The target was a cupin domain-containing protein from a Betaproteobacteria bacterium. Its binding site spanned strands and neighbouring loops, where aromatic side chains lay beside charged ones.

Target sequence: MEAVKDASHLYEVERRATHAERPGFRINEIQISSNQKVPWHYHNNVQDTFYVLRGTIRIFLRDPKEEVRLGPGETFSVRPKRSHLVVNGGDTSATFLVLQGIGEYDFVPLT

The binder was an antibody Fv with this starting sequence: VH: QITLKESGPTLVKPTQTLTLTCTFSGFSFTEVLEMDSWIRQPPGKALEWLALIFSDDDKRNNPSLKSRLTVTKDTSKNQVVLTMTNMDPVDTATYYCARGGFFSGFAYWGQGTLVTVSS VL: DIQMTQSPSSLSTSVGDRVTITCRASQGISKDLAWYQQKPGKAPKLLIYEASKLQSGVASRFSGSGSGTDFTFTISSLQPEDVATYFCQQDKILPFTFGQGTKLEIK

In silico complex, binder last:
Amino acid sequence: MEAVKDASHLYEVERRATHAERPGFRINEIQISSNQKVPWHYHNNVQDTFYVLRGTIRIFLRDPKEEVRLGPGETFSVRPKRSHLVVNGGDTSATFLVLQGIGEYDFVPLT
Amino acid sequence: QITLKESGPTLVKPTQTLTLTCTFSGFSFTEVLEMDSWIRQPPGKALEWLALIFSDDDKRNNPSLKSRLTVTKDTSKNQVVLTMTNMDPVDTATYYCARGGFFSGFAYWGQGTLVTVSS
Amino acid sequence: DIQMTQSPSSLSTSVGDRVTITCRASQGISKDLAWYQQKPGKAPKLLIYEASKLQSGVASRFSGSGSGTDFTFTISSLQPEDVATYFCQQDKILPFTFGQGTKLEIK
Repeated sequence: MEAVKDASHLYEVERRATHAERPGFRINEIQISSNQKVPWHYHNNVQDTFYVLRGTIRIFLRDPKEEVRLGPGETFSVRPKRSHLVVNGGDTSATFLVLQGIGEYDFVPLT
Repeated sequence: QITLKESGPTLVKPTQTLTLTCTFSGFSFTEVLEMDSWIRQPPGKALEWLALIFSDDDKRNNPSLKSRLTVTKDTSKNQVVLTMTNMDPVDTATYYCARGGFFSGFAYWGQGTLVTVSS
Repeated sequence: DIQMTQSPSSLSTSVGDRVTITCRASQGISKDLAWYQQKPGKAPKLLIYEASKLQSGVASRFSGSGSGTDFTFTISSLQPEDVATYFCQQDKILPFTFGQGTKLEIK
């Protein structure tokens, strides 16, 4: 699997917005429907920090296996190289921020 | 009804490469939380996990054997294949394929195939 | 690797008796533990997953409990068909590892 710098073409979302981008750091907002997901992936260099704005999300992780459910105002961070999958946790749209850094961004899809 | 079946040689000589195929029926490789494993059991001994492949083709090998193991998936044939190089008599075991979910144990097992490694 | 240590290694008891088998992990695995039954010449059969959840189609006399490092498997009333080897398996941290097994026999 090849790392990419722009993952926007690898999965569908309802809405995506960039709030900040600097070398080694960015803040994206993602809104997913109940049947959309961010597929299994990892990042080589950046930590992801998820911050839920509306609805709920479920994050599944490998090595070790873990499931985290986040509601509004809750956060969870994923270290570099840890594979994770983000799905909607409910029946309505979920909106969350992904704070990414410090390090060079990439996205390594697993499918 | 979901079934798994191992196929391949039952006798190999030391240094040869073993190839085992697990054929699945009654389901497909579309569940994002499923994983398929190869697990072996030497006669009278504990089970040893060898390798797994996730539905998304991500793979893990037991570190003690990782250079010897290759696991691949062919979704068009509903098959998972294990290749294990440089077989030795200590590798004599019953080899199982098994399917489990992210938070479940291995709910589906093949019947197993005994592989004997001898001169 | 996480070592899984079962106790006892073998057990002989009577039909109707309560059976208790323990499993200890060498480090914390939260509730990521499964219990299997294996009869001679057969593949393992999953009984319990996530330490305490009963697999579909498994008799209610089987149960499990524990978290962290110490786990218990119980048969509330032993039946003749329960003669088998029982073992635990952790599925939190790769490589997945299995206990050495407990051989259960009837007196």

Numbering is sequential along each chain; binder residues are marked VH or VL, and unmarked residues belong to the target. All structures and binding effects described here were computed rather than measured, so however reasonable they seem, they remain predictions.

In the starting model, VH Leu33, VH Phe102 and VH Phe103 gathered around target Phe60, and VH Val32 made a backbone hydrogen bond to Trp40. Salt bridges joined VH Asp56 and VH Asp58 to target Arg62, VH Arg60 to Asp63, and VL Asp32 and VL Asp91 to Lys65. Each mutant was built on the running best, initially this design, and compared with it.

## Mutant 1: VH Leu33Val

VH Leu33Val, in CDR-H1, was predicted to impair binding severely. The leucine had rested against target Trp40 and Phe60, and the mutant could not be placed reliably. Valine is shorter and branches nearer the backbone, so it may have fallen short of these rings.

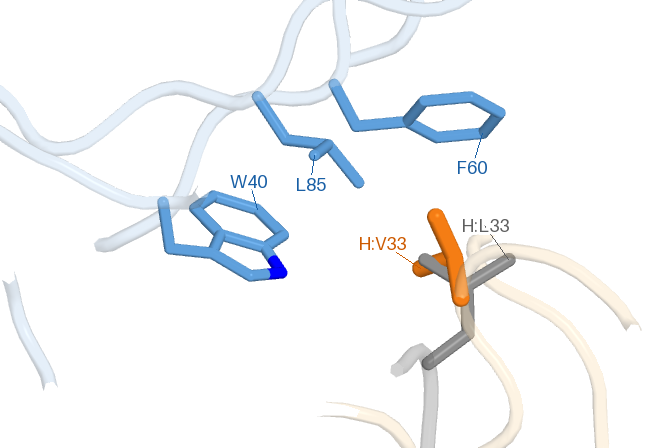
VH Leu33Val, with the old side chain in gray, the new one in orange, and target Trp40, Phe60 and Leu85 in blue. Each close-up shows one of several predicted models, with close polar atoms joined by dashes; the text goes by what most predictions agree on, which may be fewer bonds.

## Mutant 2: VH Arg60Lys

The predicted effect of VH Arg60Lys, in CDR-H2, was negative. Arginine had formed a salt bridge with target Asp63; with lysine, the binding geometry was uncertain. Since the charge was conserved, arginine's reach and broad guanidinium group probably mattered.

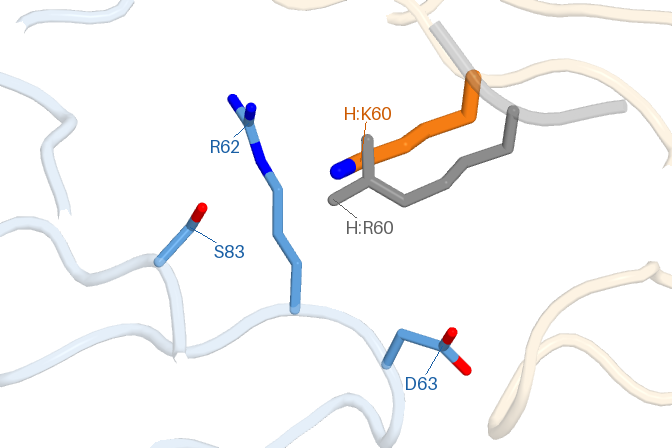
VH Arg60Lys beside target Arg62, Asp63 and Ser83.

## Mutant 3: VH Phe54Tyr and VL Leu94Ile

Together, VH Phe54Tyr in CDR-H2 and VL Leu94Ile in CDR-L3 were predicted to be beneficial, and both entered the running best. Tyrosine lay against target Arg62 as phenylalanine had, while isoleucine, like leucine, only grazed Asp63. These unchanged contacts did not explain the gain, and neither substitution could be credited alone.

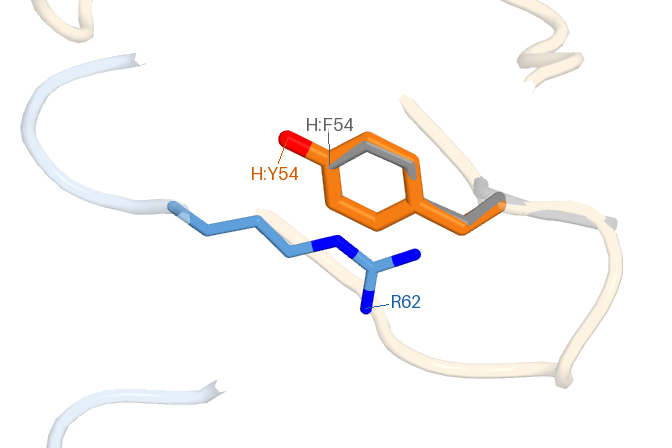
VH Phe54Tyr with target Arg62.

## Mutant 4: VH Asp56Tyr

VH Asp56Tyr, in CDR-H2, was expected to reduce affinity sharply. The aspartate had paired with target Arg62 while fitting against Trp40, Leu110 and Thr111. No dependable complex emerged for tyrosine, which removed the negative charge and was perhaps too bulky for that space.

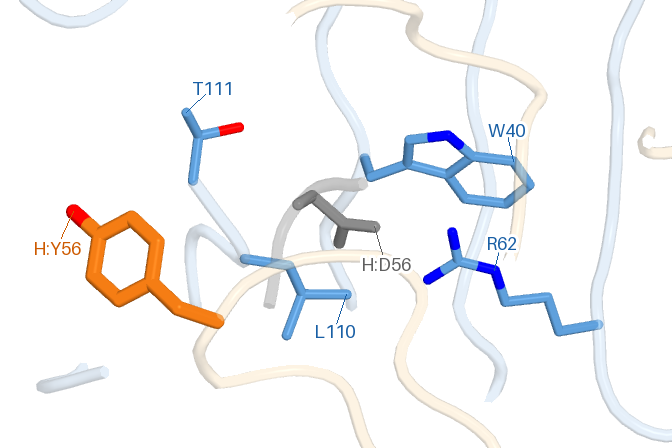
VH Asp56Tyr overlaid on the earlier design's pose, with target Trp40, Arg62, Leu110 and Thr111.

## Mutant 5: VH Asp36Ile

With VH Asp36Ile, in CDR-H1, the design was more likely to bind, by the model, and became the running best. Neither side chain kept a stable contact with the target, so the interface offered no explanation. Replacing a charge with a hydrophobic group may have improved packing within the Fv.

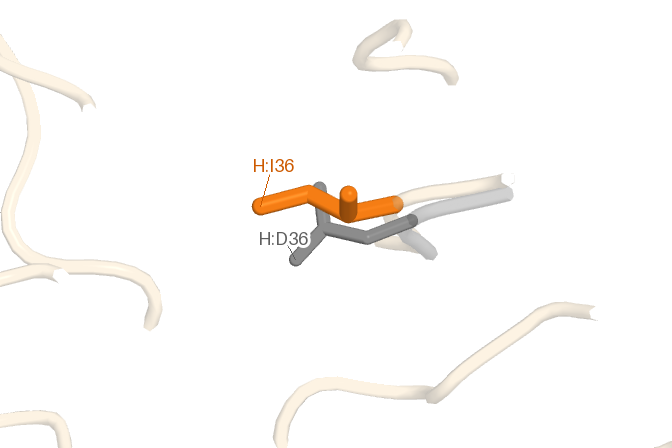
VH Asp36Ile, with no target residue near enough to be drawn.

## Mutant 6: VH Val32Trp and VL Asp32Trp

Combining VH Val32Trp in CDR-H1 with VL Asp32Trp in CDR-L1 was predicted to be strongly deleterious. In the running best, the valine touched target Lys37 and Leu85 and made its backbone bond to Trp40, while the aspartate paired with Lys65. The mutant had no trustworthy placement. Crowding by either indole ring, the removal of the charge, or both could have been responsible.

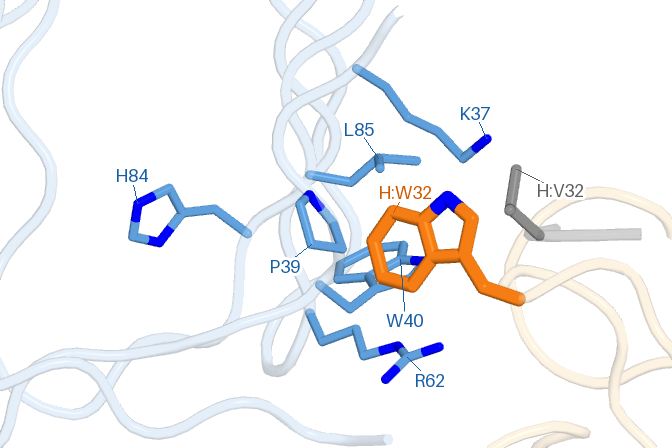
VH Val32Trp overlaid on the earlier design's pose, with target residues including Lys37, Trp40 and Leu85.

## Mutant 7: VH Phe102Tyr

VH Phe102Tyr, in CDR-H3, was predicted to impair binding. Phenylalanine had contacted target Phe60, Lys65 and Glu66, with a backbone hydrogen bond to Lys65. Tyrosine kept that bond, lay against Phe60, Leu61 and Lys65, and added hydrogen bonds to the backbones of Leu61 and Glu66. Those additions possibly failed to repay the cost of taking a hydroxyl out of water.

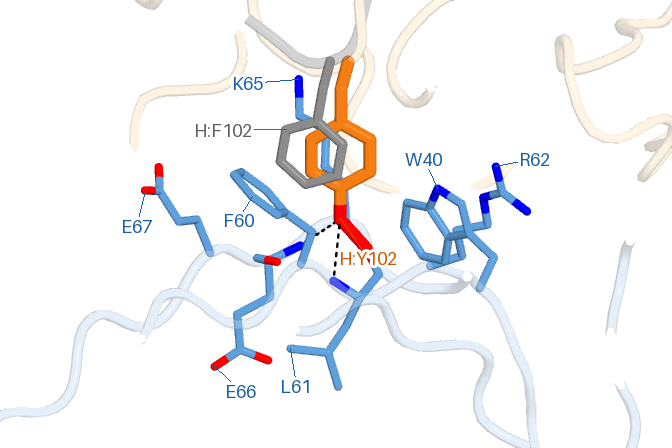
VH Phe102Tyr among target residues including Phe60, Leu61, Lys65 and Glu66.

## Mutant 8: VL Lys92Glu

VL Lys92Glu, in CDR-L3, was predicted to be roughly neutral and was not carried forward. Lysine had hydrogen-bonded to the backbone of target Lys65, whereas glutamate made a salt bridge and a backbone hydrogen bond with Arg62. The binder shifted: CDR-H1 gained contacts with Arg58, Phe60 and Leu85, but VH Tyr54 left Arg62, VH Asp56 left Trp40, and VH Val32 lost its bond to Trp40. Gains and losses apparently cancelled.

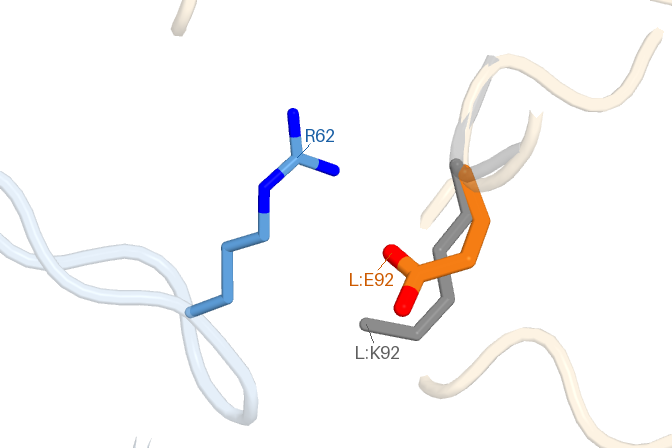
VL Lys92Glu and target Arg62, with the old binder superimposed on the new pose.

## Mutant 9: VH Asp56Glu and VH Phe102Asn

The pair VH Asp56Glu and VH Phe102Asn had a large negative predicted effect. Glutamate preserved the salt bridge to target Arg62 but lost Thr111. Asparagine held on to Lys65 but gave up Phe60 and Glu66, although VH Phe103 picked up Lys65 and Glu66. Lost aromatic packing was a plausible cause, but it could not be separated from the lengthening of the acid.

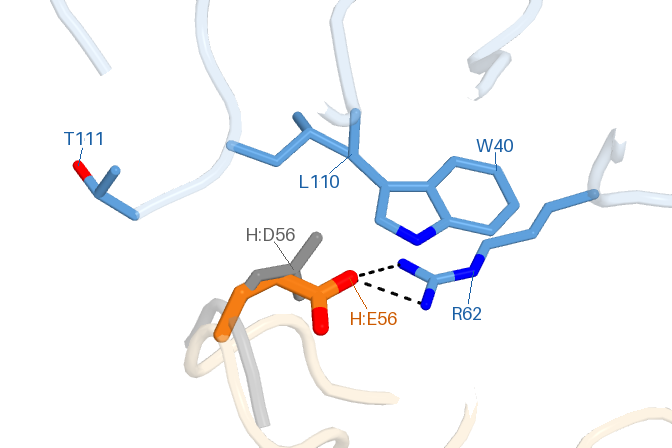
VH Asp56Glu with target Trp40, Arg62, Leu110 and Thr111.

## Mutant 10: VH Tyr54Trp

VH Tyr54Trp made the design less likely to bind, by the model. Both rings leaned on target Arg62, and VH Phe102 even gained a contact with Trp40. The contacts left the decline unexplained, though the larger ring may have fitted less comfortably in CDR-H2.

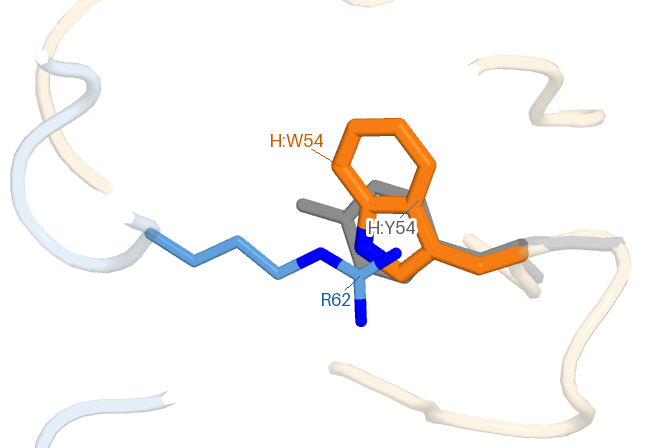
VH Tyr54Trp next to target Arg62.

## Mutant 11: VH Tyr54Asp and VH Phe102Leu

VH Tyr54Asp with VH Phe102Leu was expected to reduce affinity greatly. Two rings were removed, one from target Arg62 and one from Phe60, Lys65 and Glu66, and the model found no convincing arrangement. An acid near arginine might look attractive, but Arg62 already had two aspartate partners. Each substitution's share of the loss was unresolved.

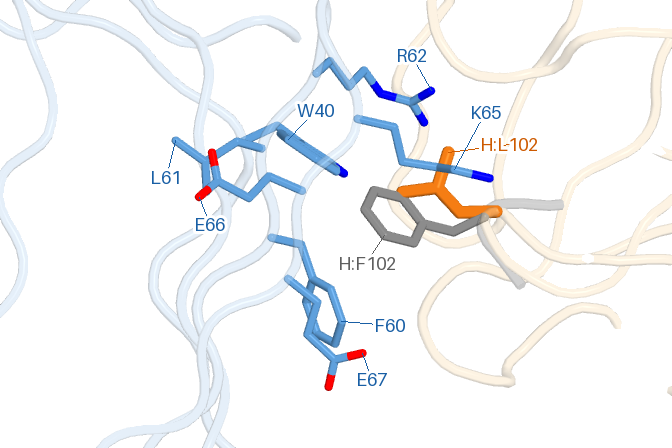
VH Phe102Leu with target residues including Phe60, Arg62, Lys65 and Glu66.

## Mutant 12: VH Phe102Glu

For VH Phe102Glu, the predicted effect was negative. Glutamate retained the backbone bond to target Lys65, touched Trp40 and formed a salt bridge with Arg62, while VH Phe103 gained contact with Lys65. These interactions seemingly made up only part of the lost ring's packing against Phe60, Lys65 and Glu66.

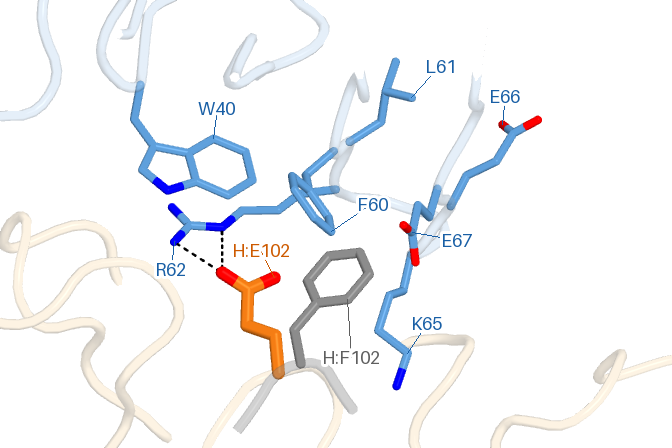
VH Phe102Glu amid target residues including Trp40, Phe60, Arg62 and Lys65.

## Mutant 13: VH Gly105Met

VH Gly105Met, in CDR-H3, was predicted to improve binding and joined the running best. Glycine had made no lasting target contact, and methionine merely brushed Lys65. So light a touch hardly explained the gain; the side chain may instead have filled space or steadied the loop bearing VH Phe102 and VH Phe103.

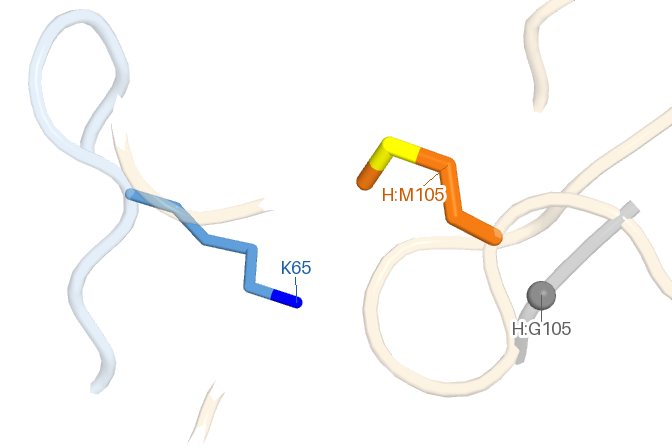
VH Gly105Met near target Lys65.

## Mutant 14: VH Tyr54Phe and VH Phe102Val

The mutant carrying VH Tyr54Phe and VH Phe102Val was far less likely to bind, by the model. It adopted a different pose, in which VH Phe54 only skimmed target Lys37, whereas tyrosine had lain on Arg62. Valine kept Phe60 but lost Lys65 and Glu66. Because the starting design had accommodated VH Phe54, valine was the likelier cause, although it was not tested alone.

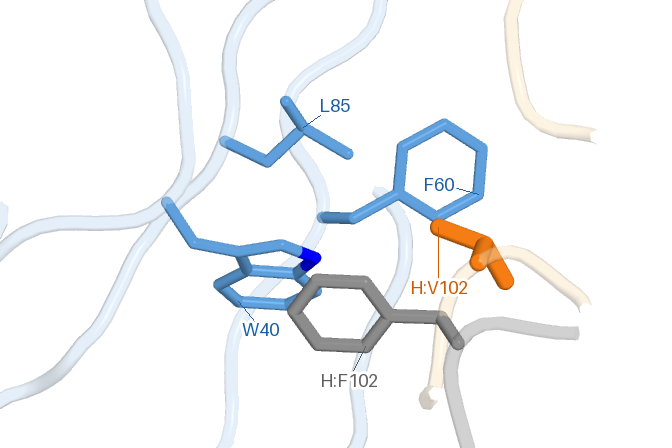
VH Phe102Val with target Trp40, Phe60 and Leu85, the old binder superimposed on the new pose.

## Mutant 15: VH Arg60Lys and VH Phe103Ile

VH Arg60Lys plus VH Phe103Ile, the latter in CDR-H3, was predicted to be highly deleterious. Lysine did not maintain arginine's salt bridge to target Asp63. Phenylalanine had sat against Phe60 and Glu67, while isoleucine scarcely reached Lys65 and Glu67. New contacts from VH Phe102 to Leu61, VL Ile93 to Pro64 and VL Ile94 to Asp63 apparently could not compensate.

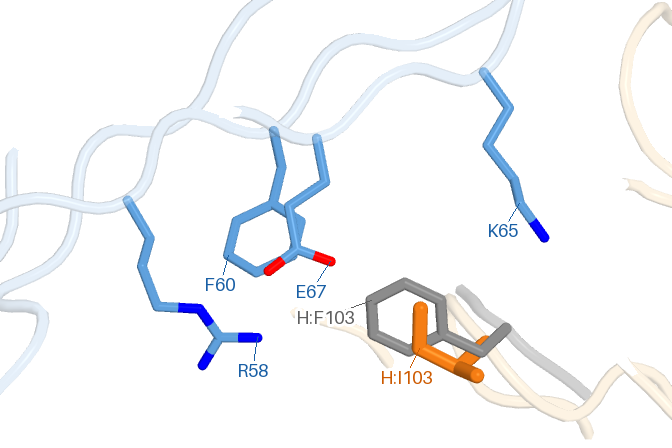
VH Phe103Ile with target Arg58, Phe60, Lys65 and Glu67.

## Mutant 16: VH Asp56Met and VL Asp32Tyr

The predicted effect of VH Asp56Met together with VL Asp32Tyr was strongly negative. The aspartates had formed salt bridges with target Arg62 and Lys65, respectively, and no reliable pose was obtained without them. Larger, uncharged replacements presumably suited these basic residues poorly, though their separate effects were unknown.

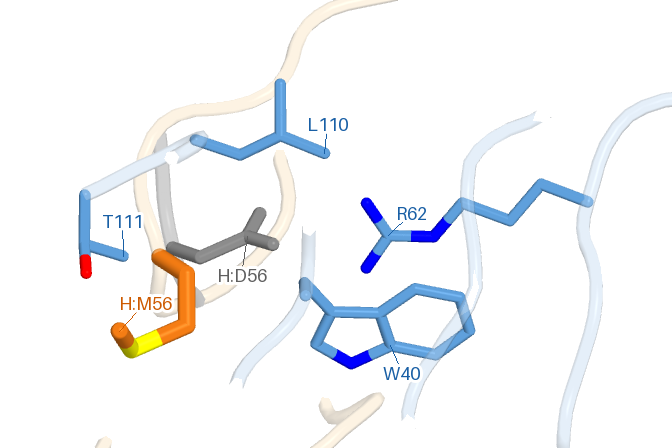
VH Asp56Met overlaid on the earlier design's pose, with target Trp40, Arg62, Leu110 and Thr111.

## Mutant 17: VL Lys92Glu

VL Lys92Glu, now on a running best containing VH Met105, was expected to reduce affinity. Lysine had touched target Pro64 and bonded to the Lys65 backbone; this time glutamate only grazed Arg62. The binder shifted again, with VH Val32 trading Lys37, Trp40 and Leu85 for Phe60 and Val87, and VH Leu33 gaining Leu85. The absence of a compensating salt bridge may explain the contrast with mutant 8.

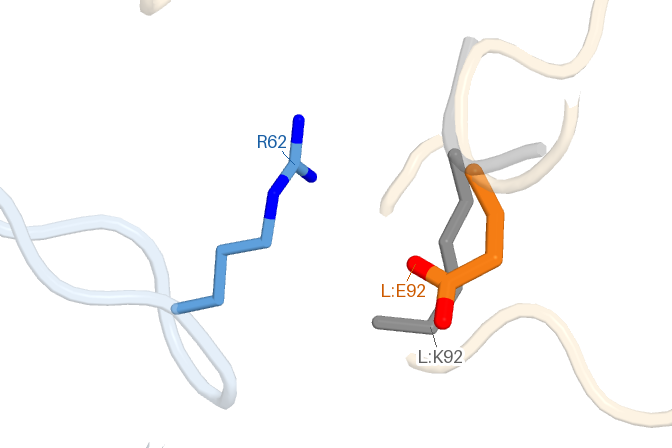
VL Lys92Glu beside target Arg62, with the old binder superimposed on the new pose.

## Mutant 18: VH Phe102Leu

On its own, VH Phe102Leu was predicted to impair binding severely. Leucine retained the contacts with target Phe60 and Lys65, including the backbone bond, but lost Glu66, and VL Lys92 lost one hydrogen bond to the Lys65 backbone. These modest changes only partly explained so large a drop, which suggested that the flat ring's shape mattered beyond its hydrophobicity.

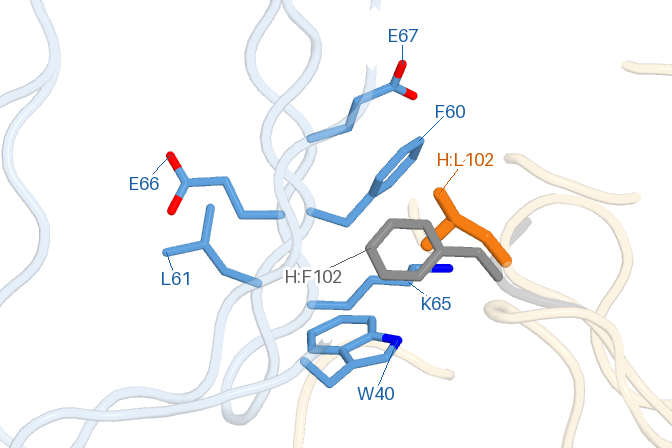
VH Phe102Leu among target residues including Phe60, Lys65 and Glu66.

## The overall best and the target's preferences

Mutant 13 was the overall best, carrying VH Asp36Ile, VH Phe54Tyr, VH Gly105Met and VL Leu94Ile. Together, these were expected to enhance affinity greatly over the start.

Final sequence: VH: QITLKESGPTLVKPTQTLTLTCTFSGFSFTEVLEMISWIRQPPGKALEWLALIYSDDDKRNNPSLKSRLTVTKDTSKNQVVLTMTNMDPVDTATYYCARGGFFSMFAYWGQGTLVTVSS VL: DIQMTQSPSSLSTSVGDRVTITCRASQGISKDLAWYQQKPGKAPKLLIYEASKLQSGVASRFSGSGSGTDFTFTISSLQPEDVATYFCQQDKIIPFTFGQGTKLEIK

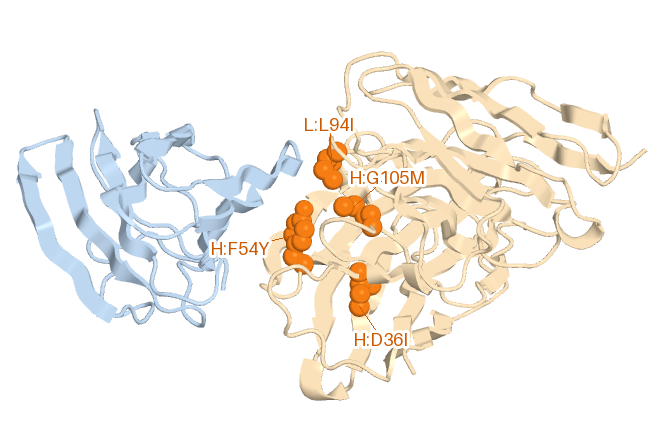
The whole final complex, with the target in pale blue, the binder in pale orange and side chains that differ from the start as orange spheres.

The predictions favored a binder that covered target Phe60 with closely fitted hydrophobic side chains: VH Leu33, VH Phe102 and VH Phe103. The evidence was firmest for VH Phe102, where tyrosine, glutamate and leucine each fared worse.

Around this patch, they favored complementary charges: VH Asp56 and VH Asp58 for target Arg62, with VH Tyr54 alongside; VH Arg60 for Asp63; and VL Asp32 and VL Asp91 for Lys65. VH Asp58 and VL Asp91 were never varied, so their roles rested on modelled contacts alone. VH Val32 and VL Lys92 supplied backbone hydrogen bonds, and the hydrophobic VH Ile36 and VH Met105 helped despite little or no target contact.

The predictions argued against shrinking the side chains on Phe60, replacing interface aspartates with bulky neutral residues, or introducing lysine at VH 60, tryptophan at VH 54 or glutamate at VL 92. They favored keeping the central contacts intact and adjusting the residues around them.